# Designing a minibinder against an Ada DNA repair metal-binding domain-containing protein

The target is an Ada DNA repair metal-binding domain-containing protein from the bacterial candidate phyla.

Target sequence, possibly a single domain of the protein: MKRYKIWKRGKIVESRYPGLYAGIVTMGIFGTLTCKSGMRALKKNRIFFHFWRDAVLAGMRPCKLCKPEKLGREEKLLKQKLKTNG

Starting minibinder: HMSQEEKEREALMLLLVMGVLALRIRSMRRSGASSEEIRMYENIFSLKAEDALKLMPSARPTIEEFRRMIAQ

Predicted complex (target, then binder):
């Protein structure tokens, strides 16, 4: 069963599914789960994040190739909607 | 042992991720992305849905809303 390292506020937790973003530690970038660089990187250098803020707090920058900023805007809008509804 | 509060917090986090996944799956379908790429996201959605329901059964209506969103 595949396991993902999820980083949040300095802690790593293993999960059977990734968050919204994939990071490449050696390059200091994060992107979408389908980012070609992230999918081809060595498994030991991959880390995952639930949310945009987690990746930024880890010191990573958005990948210029897969341009995850659109996903980040959708995340923010969805968070606001769910917060007001529940 | 997870407290009820911890279960609900985890389920709400899963629901937030799932809502964003639903929007992305819908976008990928509308733009003609490959069914292989779409299936990867759908599998992740399904695994999260399974766990969210175990933690908080009241999440079911929200998950069904997300599934309808994917179909639009």
């Amino acid at each position: 069963m595949k396991r993902y390292k999820i980083w949040k506020r300095g802690k790593i937790v293993e999960s059977r599914y990734p968050g919204l973003y994939a990071g490449i530690v050696t390059m200091g970038i994060f992107g979408t789960l389908t980012c070609k660089s992230g999918m081809r990187a060595l498994k030991k250098n991959r880390i995952f994040f639930h949310f945009w803020r987690d990746a930024v707090l880890a010191g990573m920058r958005p990948c210029k190739l897969c341009k995850p900023e659109k996903l980040g805007r959708e995340e923010k809008l969805l968070k606001q909607k769910l917060k007001t509804n529940g | 042992h997870m407290s009820q509060e911890e279960k609900e917090r985890e389920a709400l986090m899963l629901l937030l991720v799932m809502g964003v996944l639903a929007l992305r799956i819908r976008s990928m379908r509308r733009s003609g992305a490959s069914s292989e790429e779409i299936r990867m996201y759908e599998n992740i959605f399904s695994l999260k849905a399974e766990d969210a329901l175990k933690l908080m059964p009241s999440a079911r209506p929200t998950i069904e809303e997300f599934r309808r969103m994917i179909a639009q």

All structures and outcomes here are computed, so every change in binding is a prediction rather than a measurement.

## Side chains on helices 1 and 2

Q: The first step puts an acid into helix 1 of the starting binder. What does Met13→Glu do?

A: The design ranks higher. Met13 rests against the target's His50 and Phe51. Glu13 keeps both neighbours, adds a hydrogen bond to His50 and forms a salt bridge with target Lys8. The binder's Glu10 also pairs with Lys8, while its Val20 loses touch with target Leu71. The gain probably comes from giving Lys8 a negative partner. This becomes the working design.

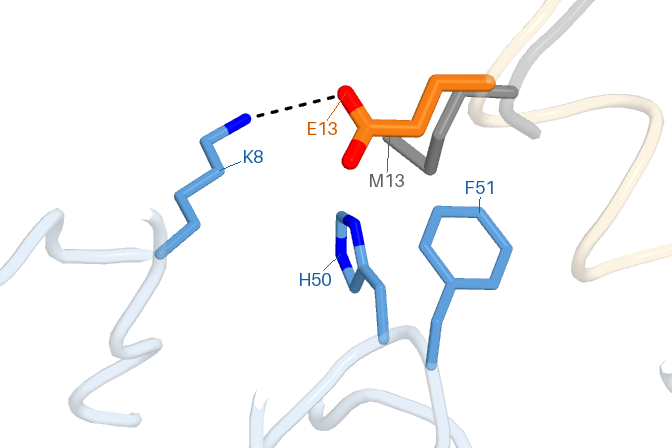
Met13→Glu, with the old side chain in gray, the new one in orange, and target Lys8, His50 and Phe51 in blue. Only one of the repeated predictions is pictured each time, with dashes for its possible hydrogen bonds; the text follows the consensus of the predictions, so the two can differ.

Q: On helix 2, how does Tyr41→Leu compare with the working design?

A: It ranks lower. Tyr41 lies against target Leu33, and with leucine in its place the binder cannot be positioned reliably. Hydrophobic character alone seems insufficient, perhaps because leucine lacks the ring's reach and broad face. Tyr41 stays.

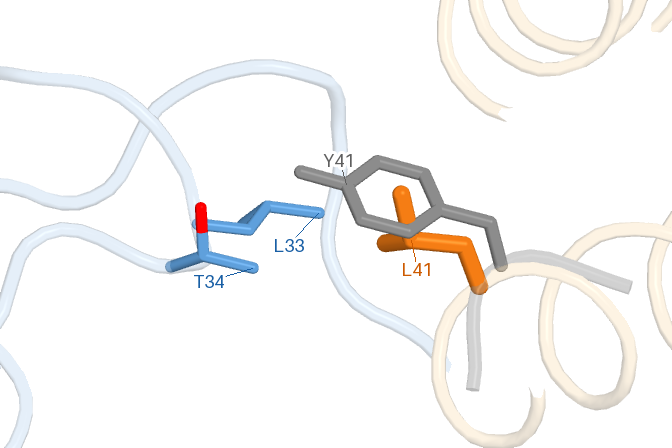
Tyr41→Leu beside target Leu33 and Thr34.

## The middle of helix 1

Q: What follows when Leu16→Val shortens a binder side chain by one carbon?

A: The modelled interface improves. Leu16 touches target Phe51, Leu78, Lys79 and Leu82, and valine keeps all but Leu78 in this model. Farther along the binder, Val20 gains target Leu71 and Glu74, and Leu23 also reaches Glu74. A smaller residue may let helix 1 settle more closely against the target's helical surface. Val16 is carried forward.

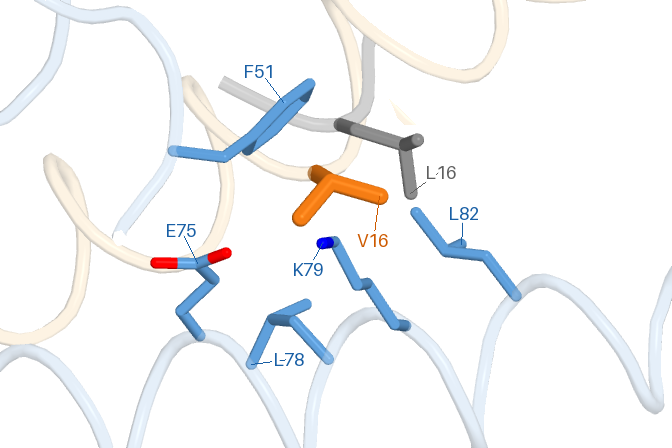
Leu16→Val among target Phe51, Glu75, Leu78, Lys79 and Leu82.

Q: One turn along, Val20→Ile adds a carbon. What is the result?

A: The predicted effect is strongly negative. The binder's Val20 is surrounded by target Leu20, Leu71, Glu74, Glu75 and Leu78, and the isoleucine variant has no dependable bound arrangement. Valine plausibly fills the available space already, and it is retained.

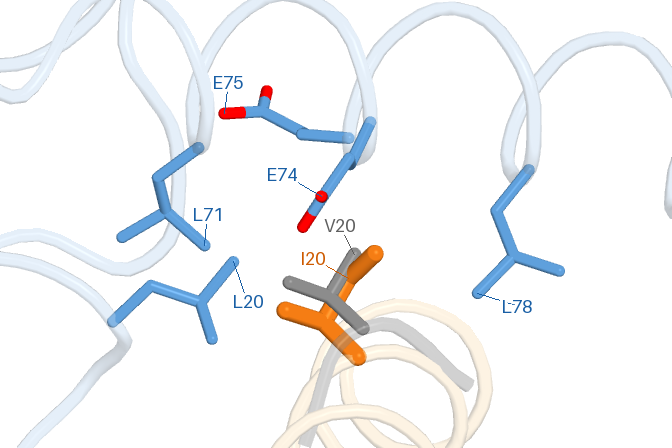
Val20→Ile with target Leu20, Leu71, Glu74, Glu75 and Leu78.

Q: Val17→Arg trades a small hydrophobic residue for a long, charged one. How does the binder fare?

A: It ranks higher. Val17 contacts target Leu20 and Phe51, while arginine touches both and His50 as well. The binder's Val16 picks up target Thr84, though its Asp51 stops resting against target Tyr17. Arginine's hydrocarbon stem can probably stand in for valine while the rest of the side chain reaches farther. Arg17 joins the working design.

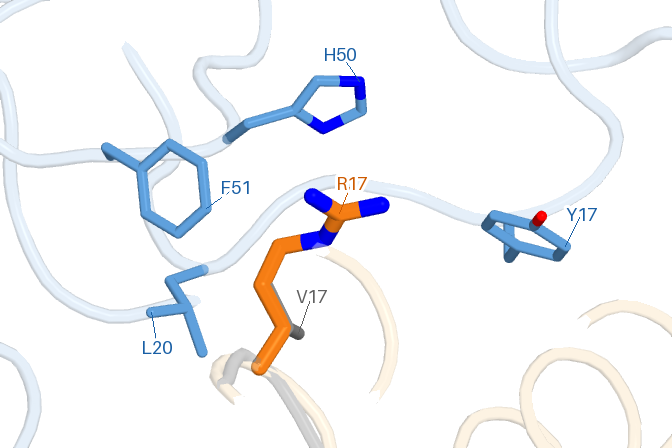
Val17→Arg near target Tyr17, Leu20, His50 and Phe51.

## Facing the target's Lys8 and loops

Q: What happens with Glu13→Arg/Lys48→Arg, one edit on each of the first two helices?

A: The modelled interface deteriorates sharply. Beforehand, Glu13 pairs with target Lys8 and touches Phe51, while Lys48 lies along target Tyr17 and hydrogen-bonds to the backbone of Pro18. Afterwards, no trustworthy complex emerges. Placing a positive charge near Lys8 is a likely cost, but this step cannot separate the two edits. Neither is kept.

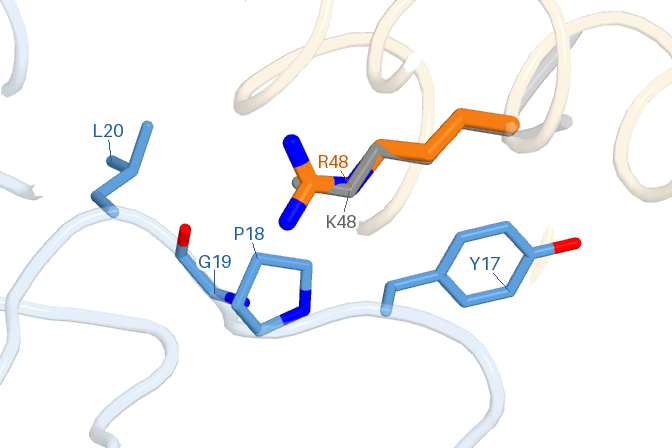
Lys48→Arg, one of the paired edits, with target Tyr17, Pro18, Gly19 and Leu20.

Q: Glu13→Gln removes a binder charge while nearly preserving shape. What is the predicted effect?

A: It is negative. Glutamine still touches target Phe51, but the salt bridge to Lys8 disappears. The binder's Val16 and Arg24 also lose target Thr84 and Leu71, respectively. Since the two side chains are so alike in size, the comparison suggests that the charge itself matters. Glu13 remains.

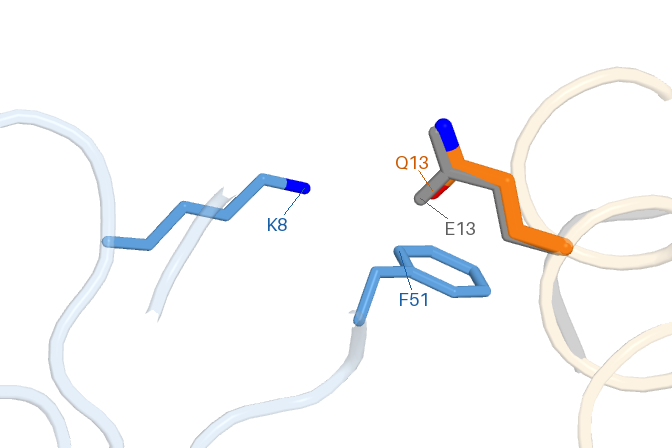
Glu13→Gln next to target Lys8 and Phe51.

Q: Where does Arg17→Phe, with an aromatic ring on helix 1, rank?

A: Far lower than the working design. Arg17 fits against target Leu20, His50 and Phe51, whereas the phenylalanine variant cannot be placed with confidence. Although those neighbours could suit a ring chemically, a rigid group may be unable to follow the path of a flexible arginine. The edit is dropped.

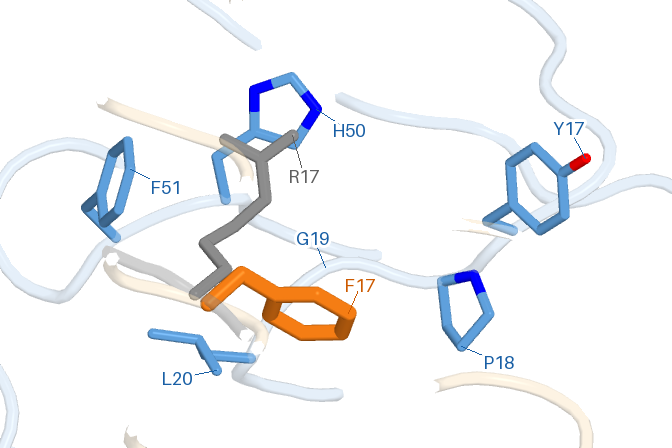
Arg17→Phe with target residues including Pro18, Leu20, His50 and Phe51.

Q: Arg17→Ile/Asp51→Trp makes both helices more hydrophobic. How does the interface respond?

A: In the model it deteriorates greatly. Ile17 keeps arginine's target neighbours, Leu20, His50 and Phe51. Trp51 leans on target Tyr17 but gives up aspartate's hydrogen bond to that residue and its salt bridge with Arg16. The binder's Glu50 loses Arg16 too, and its Leu14 and Val16 lose target Tyr17 and Leu78, respectively. The missing polar bonds could explain the decline, though either edit may contribute. Both are discarded.

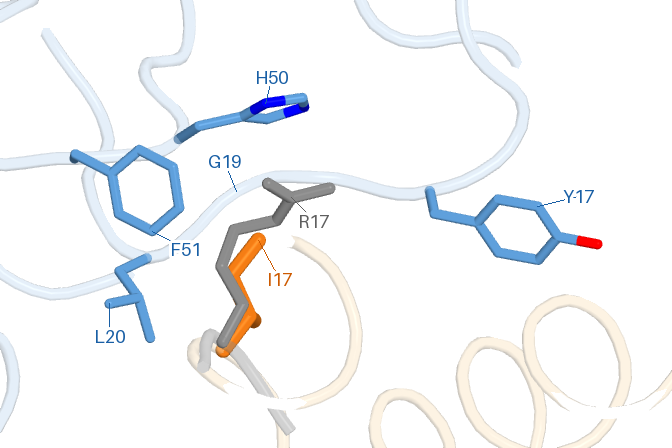
Arg17→Ile, from the double edit, near target Tyr17, Leu20, His50 and Phe51.

Q: What comes of putting an acid on helix 2 with Tyr41→Glu?

A: The design ranks much lower. Tyrosine covers target Leu33 and Thr34, while glutamate finds no lasting partner. The binder's Glu37 also loses Thr34, its Lys48 loses the hydrogen bond to target Pro18, and its Val16 leaves target Thr84. Taken with the leucine result, this suggests that the ring helps seat helix 2. Tyr41 is retained.

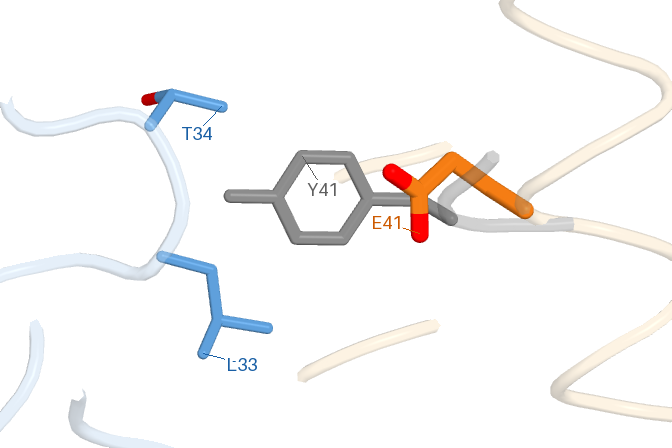
Tyr41→Glu alongside target Leu33 and Thr34.

Q: Back on helix 1, what does Glu13→Phe do?

A: Its predicted effect is large and negative. Glutamate bridges to target Lys8 and touches Phe51, but with phenylalanine the binder's placement becomes uncertain. A ring cannot supply the salt bridge, and its bulk may add a penalty that glutamine avoids. The working design is unchanged.

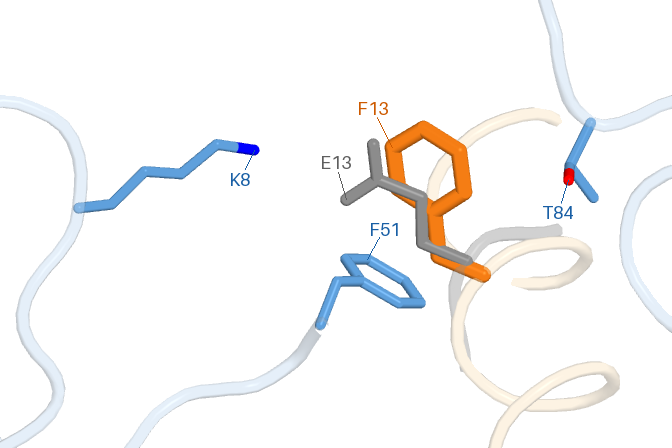
Glu13→Phe with target Lys8, Phe51 and Thr84.

## Around the target's Leu71 and Tyr17

Q: Farther along helix 1, how does Arg24→Ile fare?

A: It ranks far lower. Arg24 rests on target Leu71, close to the like charge of Lys70. Isoleucine would remove that repulsion, yet the variant yields no reliable complex. A short, branched, nonpolar side chain may fit this spot poorly, although the contacts do not establish why. The edit is set aside.

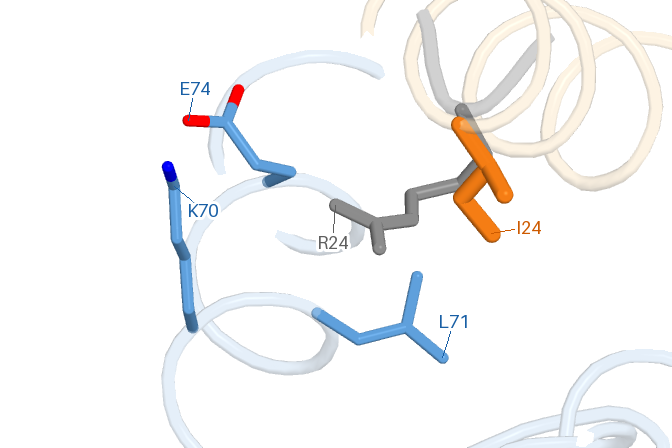
Arg24→Ile near target Lys70, Leu71 and Glu74.

Q: Arg24→Gln/Lys48→Ile removes a positive charge from each of helices 1 and 2. What follows?

A: The modelled interface improves. Gln24 keeps the contact with target Leu71 without placing a like charge beside Lys70. Ile48 still lies against target Tyr17, but lacks lysine's hydrogen bond to the Pro18 backbone. The binder's Arg17 now bonds to that backbone and to target His50, while its Val16 loses target Thr84. Reduced repulsion and the rearranged hydrogen bonds may both help, and neither edit can be credited alone. Both enter the working design.

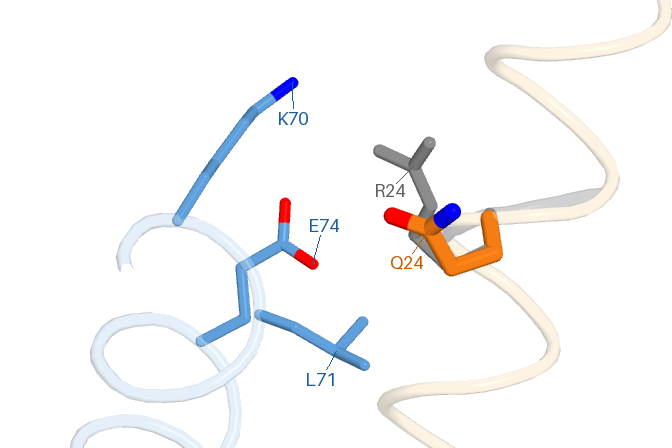
Arg24→Gln, one of the two edits, with target Lys70, Leu71 and Glu74.

## Across the binder's three helices

Q: Arg17→Lys exchanges one basic residue for another on helix 1. What is the outcome?

A: The predicted effect is strongly negative. Lysine preserves the contacts with target Leu20, His50 and Phe51, including the hydrogen bond to His50. It loses the bond to the Pro18 backbone, and the binder's Leu47 parts from target Tyr17. Arginine's broad guanidinium group appears to span two partners where lysine's amine serves one. Arg17 stays.

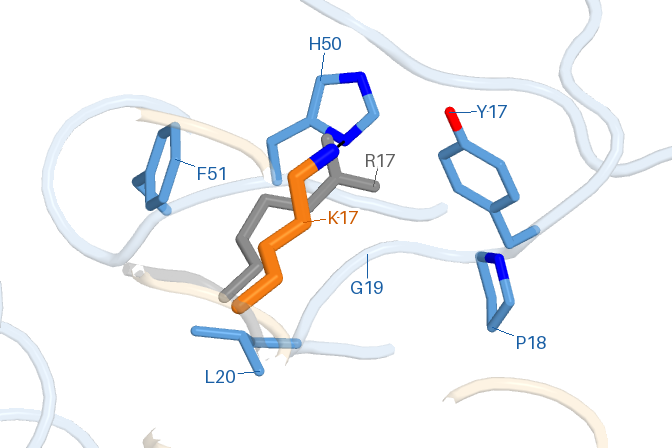
Arg17→Lys among target Tyr17, Pro18, Gly19, Leu20, His50 and Phe51.

Q: How does the binder rank with Arg17→Gly/Asp51→Glu, which removes one side chain and lengthens another?

A: Much lower. Gly17 only grazes target Leu20 and Phe51, and arginine's hydrogen bonds are gone. Glu51 keeps the salt bridge to target Arg16 but loses the hydrogen bond to Tyr17. The binder's Leu47 and Phe66 also lose target Tyr17 and Leu78, respectively. Glycine probably leaves a gap and may loosen helix 1, but its share of the cost is unknown. Neither edit is adopted.

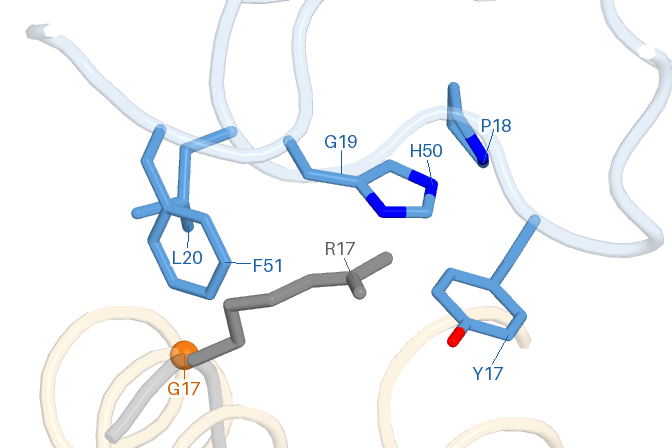
Arg17→Gly, from the paired step, with target Pro18, Leu20, His50 and Phe51.

Q: Val16→Glu/Glu65→Gln adds an acid to helix 1 and takes one from helix 3. What happens?

A: The modelled interface deteriorates. Val16 touches target Phe51, Leu78, Lys79 and Leu82 in the working design. Glu16 loses Leu78 and forms no salt bridge with Lys79. Gln65 gives up the salt bridge to target Lys81 and finds no stable replacement. The binder's Leu23 and Phe66 also separate from target Glu74 and Leu78, respectively. Either a charge among mostly hydrophobic neighbours or the broken ion pair could be responsible. Both edits are dropped.

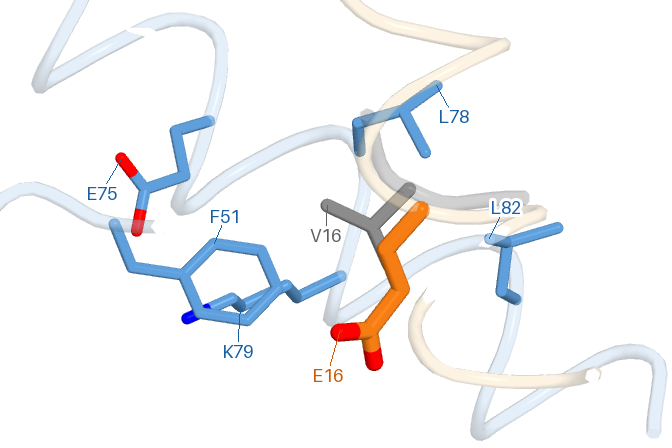
Val16→Glu amid target Phe51, Glu75, Leu78, Lys79 and Leu82.

Q: What is the predicted effect of Gln24→Tyr/Asp51→Leu, on helices 1 and 2?

A: It is heavily negative. Gln24 touches target Leu71, and Asp51 bonds to target Arg16 and Tyr17. With both replaced, the prediction settles on no convincing arrangement. Leucine cannot make aspartate's bonds, and tyrosine may be too bulky, but their effects cannot be told apart. The working design stands.

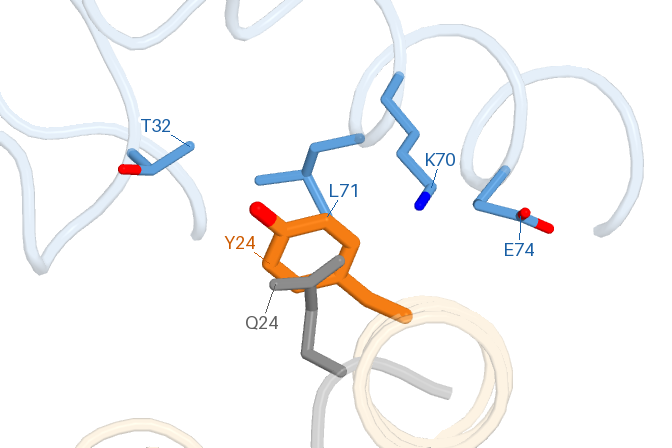
Gln24→Tyr, one half of the step, with target Thr32, Lys70, Leu71 and Glu74.

Q: Glu13→Ile places a branched hydrophobic residue on helix 1. How does it compare?

A: The design ranks far lower. Isoleucine maintains contact with target Phe51 but cannot pair with Lys8, and a new contact between the binder's Arg17 and target Tyr17 does not compensate. As with the other replacements here, losing the acid is a likely cost. Glu13 is kept.

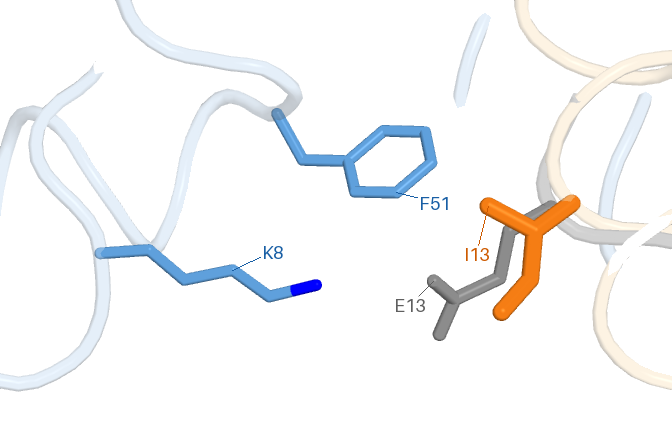
Glu13→Ile beside target Lys8 and Phe51.

## The whole interface

The best design carries Met13→Glu/Leu16→Val/Val17→Arg/Arg24→Gln/Lys48→Ile. It ranks far higher than the start, and its interface is predicted with confidence.

Final sequence: HMSQEEKEREALELLVRMGVLALQIRSMRRSGASSEEIRMYENIFSLIAEDALKLMPSARPTIEEFRRMIAQ

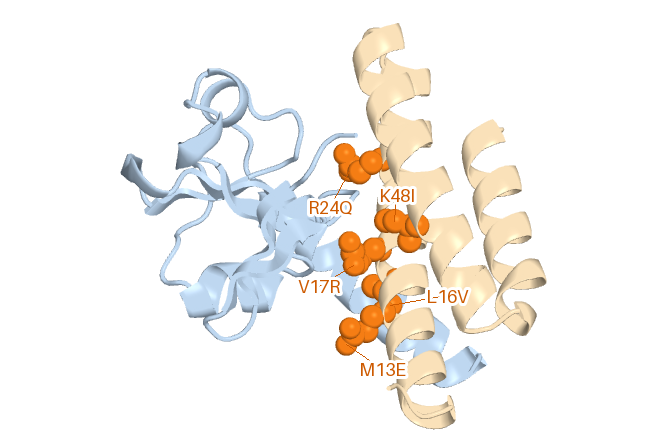
The whole final complex, with the target in pale blue, the binder in pale orange and the side chains that differ from the start as orange spheres.

On binder helix 1, the predictions favor glutamate at 13 to pair with target Lys8. They favor arginine at 17, lying against target Leu20 and Phe51 while hydrogen-bonding to His50 and the Pro18 backbone. Positions 16 and 20 do best with compact valines facing the target's helical surface. Glutamine suits position 24, near target Lys70 and Leu71, though its benefit is seen only together with isoleucine at 48, against target Tyr17.

On helix 2, the models favor tyrosine at 41, over target Leu33 and Thr34. They also support keeping the binder's Asp51 for target Arg16 and Tyr17, and Glu65 on helix 3 for target Lys81, although both are changed only in paired edits.

The changes to avoid, by these predictions, are removing the acid at 13, enlarging Val20, putting isoleucine at 24, and trading Tyr41 for leucine or glutamate. Arg17 is also best left in place, since even lysine ranks far lower there.